Designing a minibinder against a polyketide cyclase

The binder covers a patch of a polyketide cyclase formed by a helix and the loops beside it, where methionine, isoleucine and phenylalanine side chains lie among several lysines. It is a 75-residue minibinder that faces this surface with its first and second helices. Every structure here, and every gain, loss or lack of change, is estimated by computation rather than measured.

The target sequence is: MIVEQTVRIAKPVSEVFAYLEDQRNATAWREGVISNERVSPGSALKGATFREVAHTPMGQQTATYEVTEVVPNERIEFRVMAGPMKPYGVILLRPAGQGTELTYRLDTHASGMMKIIEKGFAKYLREMIAKSADNVKSIMEGGSTG

The starting binder sequence is: SQEELGEEFDRAAEELDEEIEEQEMSDELREFVGRLFYQAAELLEEEDTEENRRKARAILRTLREILEELRRRRQ

Backbone model:
Amino acid sequence: MIVEQTVRIAKPVSEVFAYLEDQRNATAWREGVISNERVSPGSALKGATFREVAHTPMGQQTATYEVTEVVPNERIEFRVMAGPMKPYGVILLRPAGQGTELTYRLDTHASGMMKIIEKGFAKYLREMIAKSADNVKSIMEGGSTG
Amino acid sequence: SQEELGEEFDRAAEELDEEIEEQEMSDELREFVGRLFYQAAELLEEEDTEENRRKARAILRTLREILEELRRRRQ
């Protein structure tokens, strides 16, 4: 199952990317996230692992993900390694005039029990992804008054 | 055994997935079924105890009751 949302943000790609690259900001934009902490040593983002705690329909849940790819000003990819579901995530940025087109996507491919679990939460996932993308837009555009 | 329970849950999941595809299932029922399978998956990852097997079998019975009701509606 693929769930995605695209939004237009009236800010340069470099500013949007810098915001998203800092995983500490996940608590502000990723809908329902309570905490996000780096687990792996070092400072490089590619290959780093993080523990994320979020509110879900199943209550508070913990996930661990690895950032698998970082392409400056273009893309961040991640794989959930531990958690109730193990989606593959992609954050894509493209220039759109003076602003940015952001696409936030999860691929939740599964079989057996995991497939029906994903179907049970499909509405939640669609809403969470859409709100998360909208949150980035609101945060980036709301900060323009300063 | 937990292995046998896991196989029963996988079969129930396949059968319920078929009924979900064949019928318009409400979001609420779909989420409830998903939650039951999630709870079962957690139990099957825990220590293999008689209590955990009993809890898993109770969930399996509930899932099978839901499946039978869905099949009855289709007829």

Each variant is built from and compared with the parent sequence, meaning the best design so far. All edits are in the binder. Among the residues discussed, those numbered below 50 are the binder's and those above 50 are the target's.

What happens with F9I/D10L/D17E in the first helix, where Phe9 rests on the target's Met113, Asp10 grazes Gly112 and Met113, and Asp17 lies against Lys115 and forms salt bridges with it and Lys119? The variant is predicted to bind much more weakly. No reliable pose emerges, and the loss cannot be assigned to any one edit.

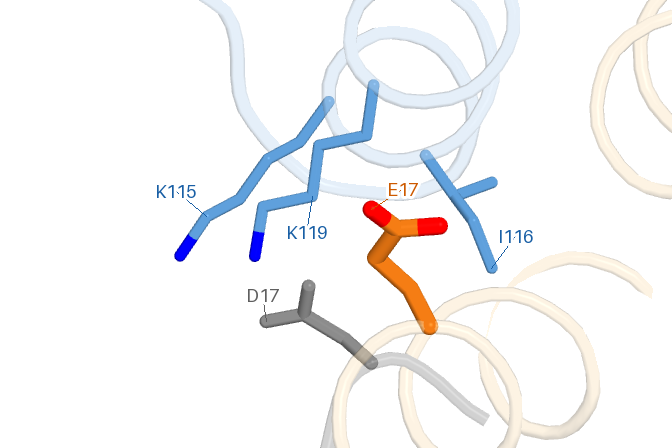
D17E overlaid on the parent's pose near Lys115, Ile116 and Lys119, with the old side chain gray, the new one orange and target residues blue. Here and below, any dashes link polar atoms that lie close in one sampled model; some don't hold up in repeat predictions, and the text doesn't count them.

Leu16 only brushes the target's Ile116, so what does L16R do? The modelled interface deteriorates, and the binder has no dependable placement. A positive charge may be unwelcome near this hydrophobic, lysine-flanked surface, or the leucine may help hold the binder's own helices together.

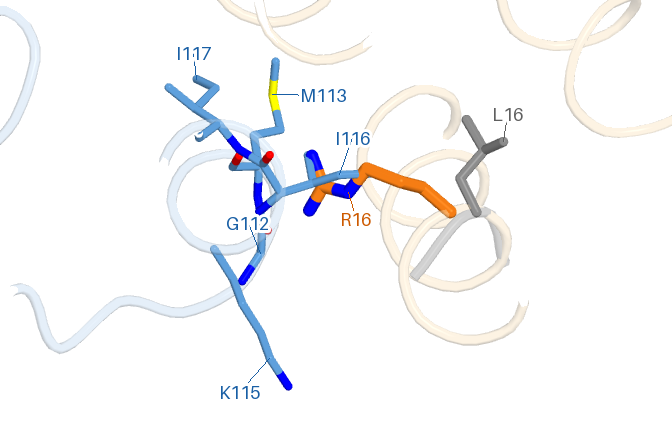
L16R overlaid on the parent's pose near the target's Met113, Lys115 and Ile116.

In the second helix, Tyr38 lies against the target's Met58, Pro84 and Ile117. How does Y38K fare? It is predicted to bind more weakly, with no trustworthy pose. These neighbours are nonpolar, and a thin, charged lysine probably covers them less well than a broad ring.

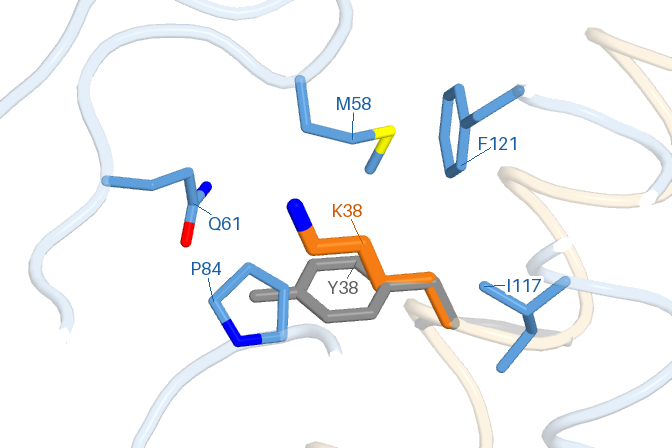
Y38K overlaid on the parent's pose among the target's Met58, Pro84, Ile117 and Phe121.

What about F37L, which changes a ring that sits on the target's Met113, Ile116 and Ile117? Predicted binding is about the same, and the edit is not kept. Leucine reaches the same residues, suggesting that nonpolar bulk matters more here than aromaticity. Elsewhere, Asp17 loses its contact with Lys115 and Glu21 its salt bridge to Lys119, at no evident net cost.

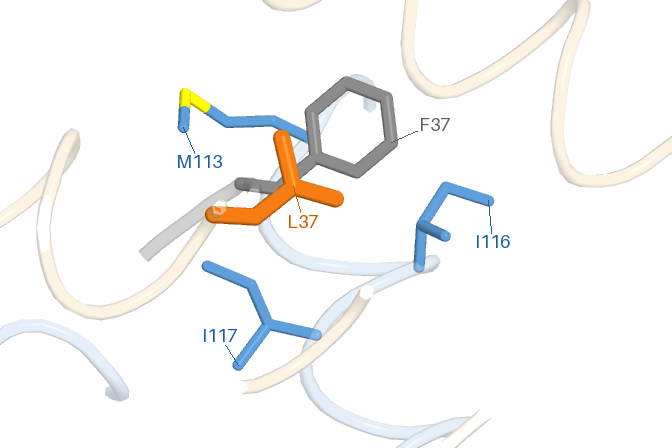
F37L beside the target's Met113, Ile116 and Ile117.

Ile20, in the first helix, makes glancing contact with the target's Ile116. What follows from I20Y? The modelled interface improves, and this variant becomes the parent sequence. Tyr20 settles against Ile116 and Lys119, probably because its ring reaches far enough to cover the isoleucine and the lysine's hydrocarbon stem. The gain comes even though Asp27 loses its salt bridge to Lys123 and Arg30 draws back from Lys119 and Gly120.

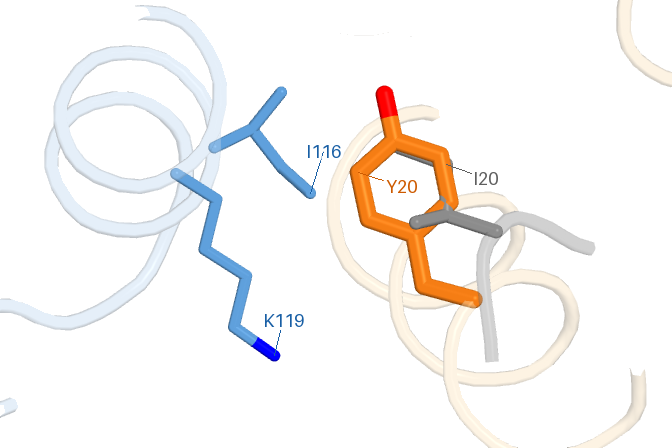
I20Y beside the target's Ile116 and Lys119.

Ala13 sits on the target's Ile116, Arg35 lies across Met58 and Phe121, and Leu44 just reaches Met113. What is the effect of A13G/R35Q/L44Y? Predicted binding is far weaker, and no convincing pose is found. Glycine removes a methyl group and tends to loosen helices, but either of the other edits could also be responsible.

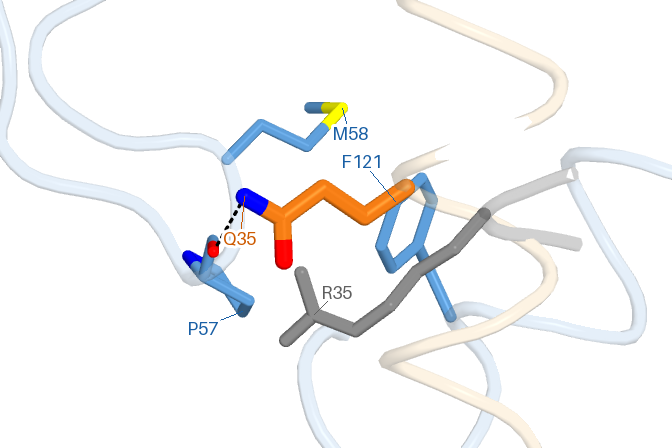
R35Q near the target's Pro57, Met58 and Phe121.

How does D27L/R30I/R35F change things, given that Asp27 leans on the target's Lys123, Arg30 skims Lys119 and Gly120, and Arg35 contacts Met58 and Phe121? The variant is predicted to bind much more tightly, and all three edits are carried forward. Ile30 rests on Lys119 and Phe35 on Met58, while Leu27 makes no lasting target contact. Tyr38 also gains Phe121, and Glu45 forms a salt bridge with Lys86. Replacing arginines with nonpolar residues plausibly reduces repulsion from the target's lysines and improves packing, though no edit is isolated.

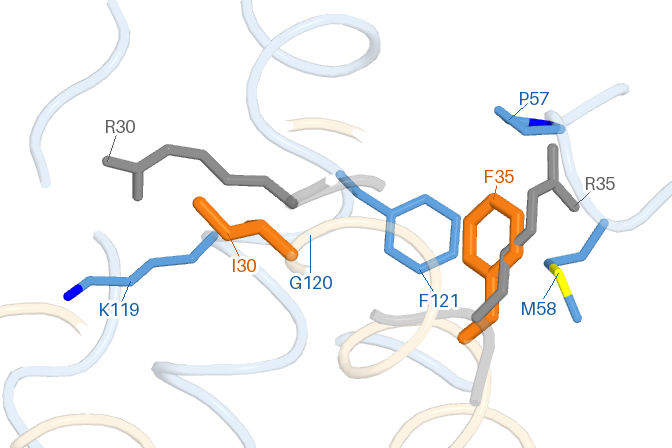
R35F and R30I near the target's Met58, Lys119, Gly120 and Phe121.

Gly34, in the second helix, lightly touches the target's Ile116, Ile117, Gly120 and Phe121. What does G34T bring? The modelled interface deteriorates sharply. Thr34 presses on Gly120 and Phe121, but Tyr20 loses contact with Lys119. Glycine probably lets the binder and target helices approach closely, and a branched side chain wedges them apart.

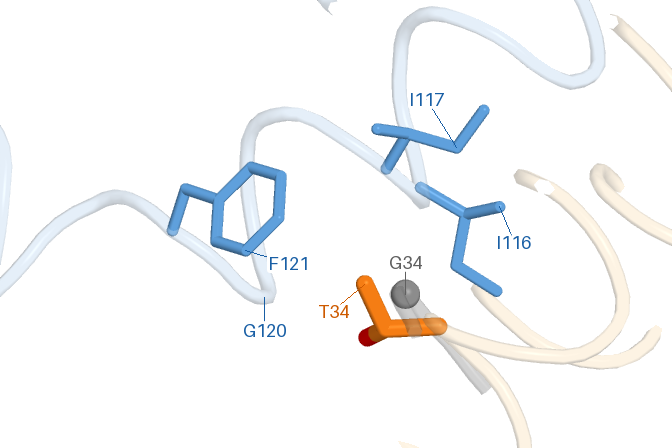
G34T among the target's Ile116, Ile117, Gly120 and Phe121.

What of F9L/Y20F/G34L, which alters that same glycine along with Phe9, on the target's Met113, and Tyr20, on Ile116 and Lys119? This variant is predicted to bind much more weakly and finds no reliable pose. Crowding at position 34 would fit the threonine result, but the edits at 9 and 20 may contribute too.

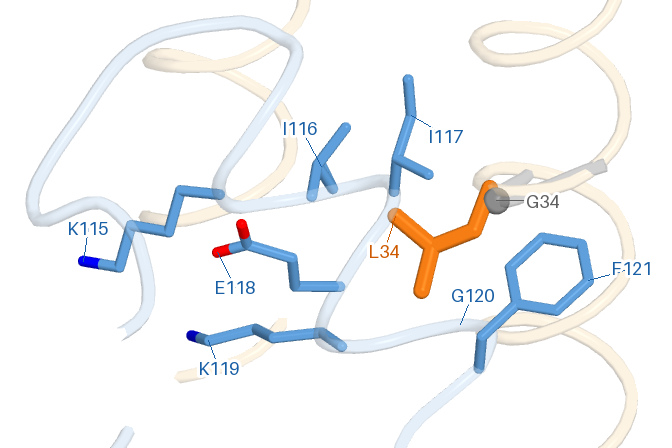
G34L overlaid on the parent's pose near the target's Ile116, Ile117, Gly120 and Phe121.

Gln39, in the second helix, makes only faint contact with the target's Met58. How does Q39R compare? It is predicted to bind more tightly and becomes the parent sequence. Arg39 has no persistent contact with the target, so the contacts do not explain the gain.

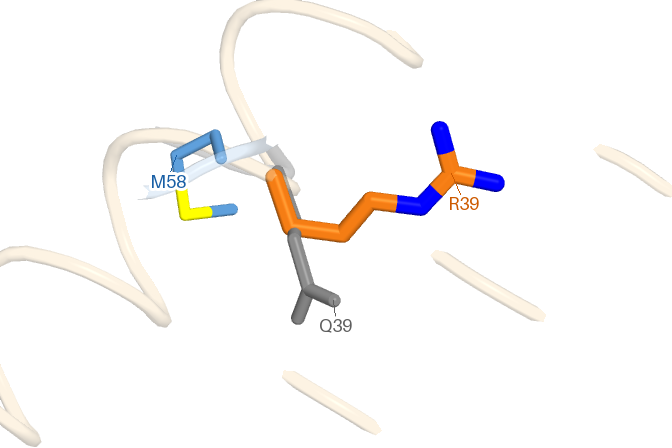
Q39R near the target's Met58.

Asp17 now lies against the target's Lys115 and Ile116, with salt bridges to Lys115 and Lys119. What does D17E do on its own? The modelled interface deteriorates. Glu17 keeps the packing and the bridge to Lys115 but loses the bridge to Lys119. The charge is unchanged, so the extra methylene probably carries the carboxylate out of the spot where it can serve both lysines.

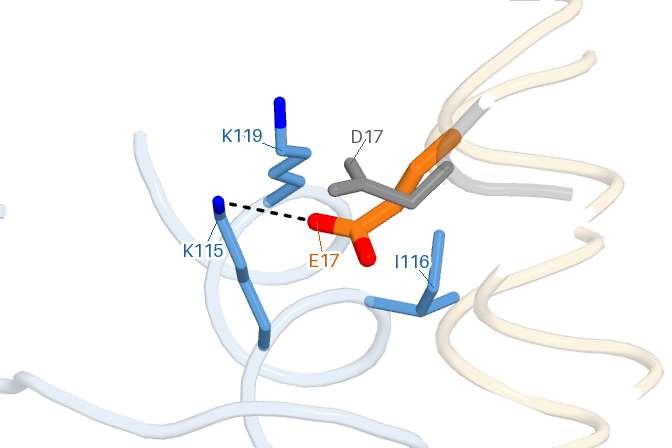
D17E beside the target's Lys115, Ile116 and Lys119.

And if D17Y puts a ring in place of that lysine-paired aspartate? Predicted binding is far weaker. Tyr17 contacts the target's Lys115, Ile116 and Lys119 but cannot form salt bridges. Asp10 loses its hydrogen bond to the Met113 backbone and Ala13 comes away from Gly112 and Ile116, although Phe35 gains Pro57. Together with the glutamate result, this suggests that the site needs both a negative charge and a short side chain.

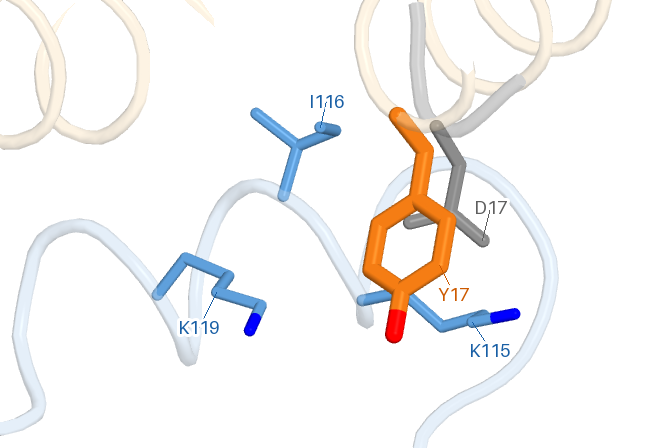
D17Y beside the target's Lys115, Ile116 and Lys119.

Glu22, in the first helix, has no regular contact with the target. What comes of E22A? The modelled interface is essentially unchanged, and the parent sequence stays. Alanine makes no steady contact either, as expected for a position outside the interface.

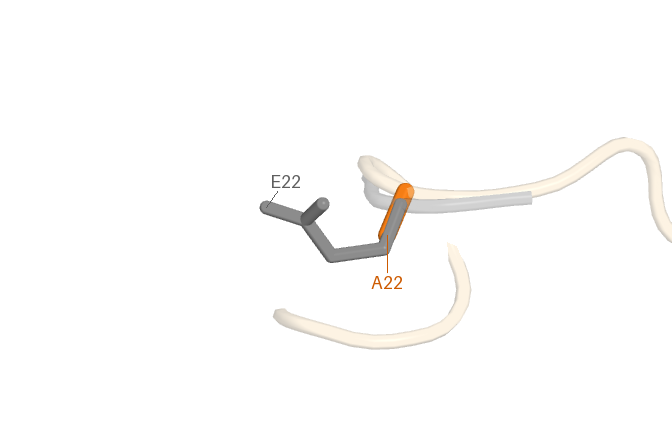
E22A, with no target residue close enough to be drawn.

What does F9W do where Phe9 rests on the target's Met113? The variant is predicted to bind more weakly. Trp9 still contacts Met113 and Phe35 gains Pro57, but Ala13, Asp17 and Tyr20 all lose their packing on Ile116. The larger ring seems to prop the first helix away from the target.

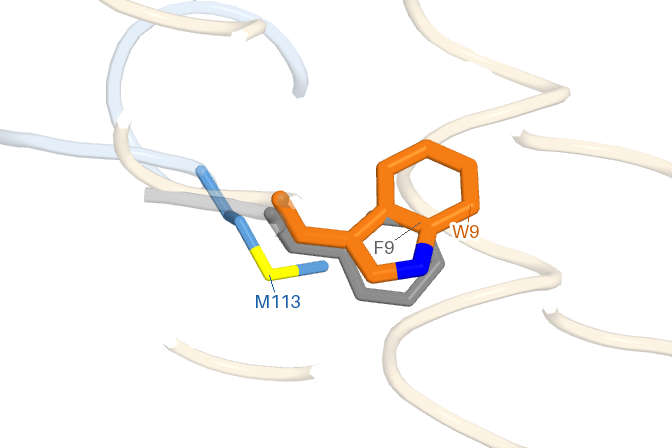
F9W beside the target's Met113.

Glu31, in the second helix, now only grazes the target's Gly120 and Lys123. How does E31I turn out? The modelled interface deteriorates greatly, leaving no dependable pose. Such light contacts do not explain so large a loss. The glutamate may offer longer-range attraction to the lysines, or the branched isoleucine may suit this helix position poorly.

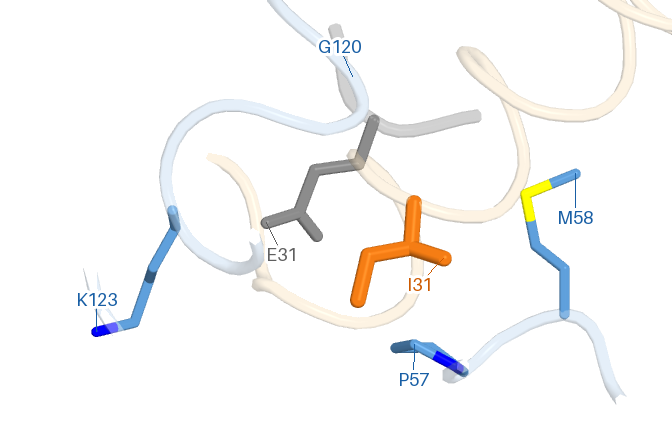
E31I overlaid on the parent's pose near the target's Met58, Gly120 and Lys123.

Asp10 hydrogen-bonds to the backbone of the target's Met113, Asp17 pairs with Lys115 and Lys119, and Phe37 covers Met113, Ile116 and Ile117. What results from D10E/D17E/F37H? The variant is predicted to bind much more weakly. It adopts a different pose, with Glu10 against Ile116 and Lys119, Glu17 bridging to Arg126, and His37 on Gly120. D17E is unfavorable alone, and the other edits may add to the loss, but their shares are unknown.

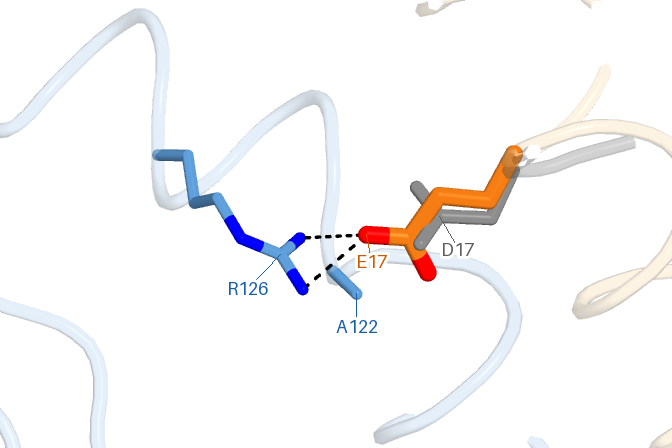
D17E near the target's Ala122 and Arg126, with the parent binder laid onto the variant's pose.

What happens with D10E/F37H/L44F, which makes the same edits at Asp10 and Phe37 and also changes Leu44, now resting on the target's Met113? Predicted binding is again far weaker, this time with no credible pose, so D17E is not required for such a loss. All three original residues touch Met113. A longer acid might miss its backbone, and polar histidine might suit the hydrophobic patch poorly, but no edit here is tested alone.

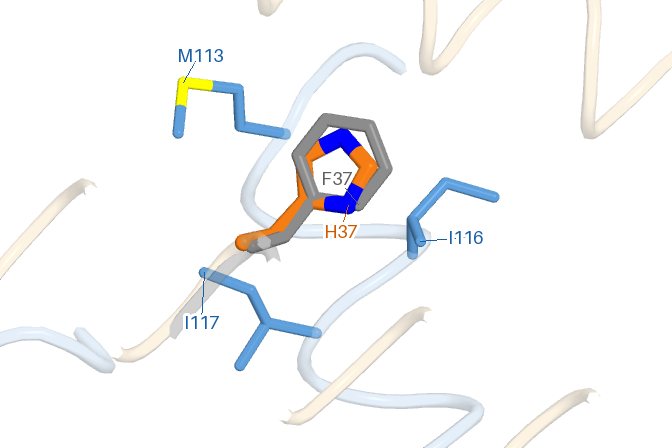
F37H overlaid on the parent's pose near the target's Met113, Ile116 and Ile117.

Glu42, in the second helix, hydrogen-bonds to the target's Gln61 and lies against Pro84. What is the effect of E42N? The modelled interface deteriorates severely. Asn42 hardly reaches either residue, and Tyr38 loses contact with Met85, although Phe35 gains Pro57. The shorter, uncharged side chain probably cannot span the gap to Gln61 and anchor this part of the helix.

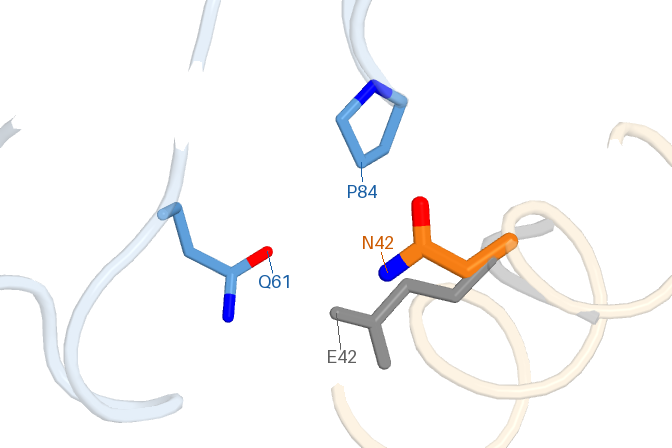
E42N near the target's Gln61 and Pro84.

The best design overall carries I20Y/D27L/R30I/R35F/Q39R. It is predicted to bind much more tightly than the starting design, and its interface is modelled with confidence.

Its sequence is: SQEELGEEFDRAAEELDEEYEEQEMSLELIEFVGFLFYRAAELLEEEDTEENRRKARAILRTLREILEELRRRRQ

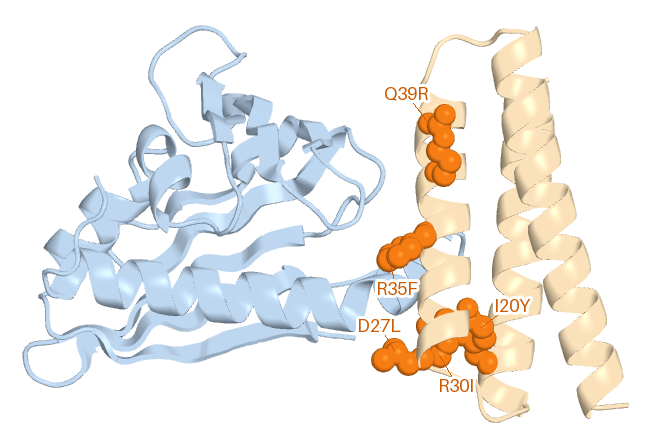
The final complex, with the target pale blue, the binder pale orange and the side chains that differ from the start as orange spheres.

The predictions favor a binder that covers this target's hydrophobic residues without crowding them. Around the target's Met113, Ile116 and Ile117, that means phenylalanine rather than tryptophan at binder position 9, phenylalanine or leucine at 37, and tyrosine at 20, with Ala13 and Leu44 completing the cover. Tyr38 spans Met58, Pro84, Ile117 and Phe121. Phe35 and Ile30 add nonpolar contact, though they are supported only as a group with Leu27.

Around this core, the predictions favor acids of the right length: aspartate at 17 for the target's Lys115 and Lys119, and glutamate at 42 for Gln61. In the final model, Asp10, Glu14 and Glu45 also hydrogen-bond to the target's backbone, and Glu45 pairs with Lys86. Glu31 and Arg39 are favored for reasons the contacts leave open. The changes to avoid, by these predictions, are added bulk at Gly34, a positive residue at 16 or 38, isoleucine at 31, and edits that alter the reach or charge of Asp17 or Glu42.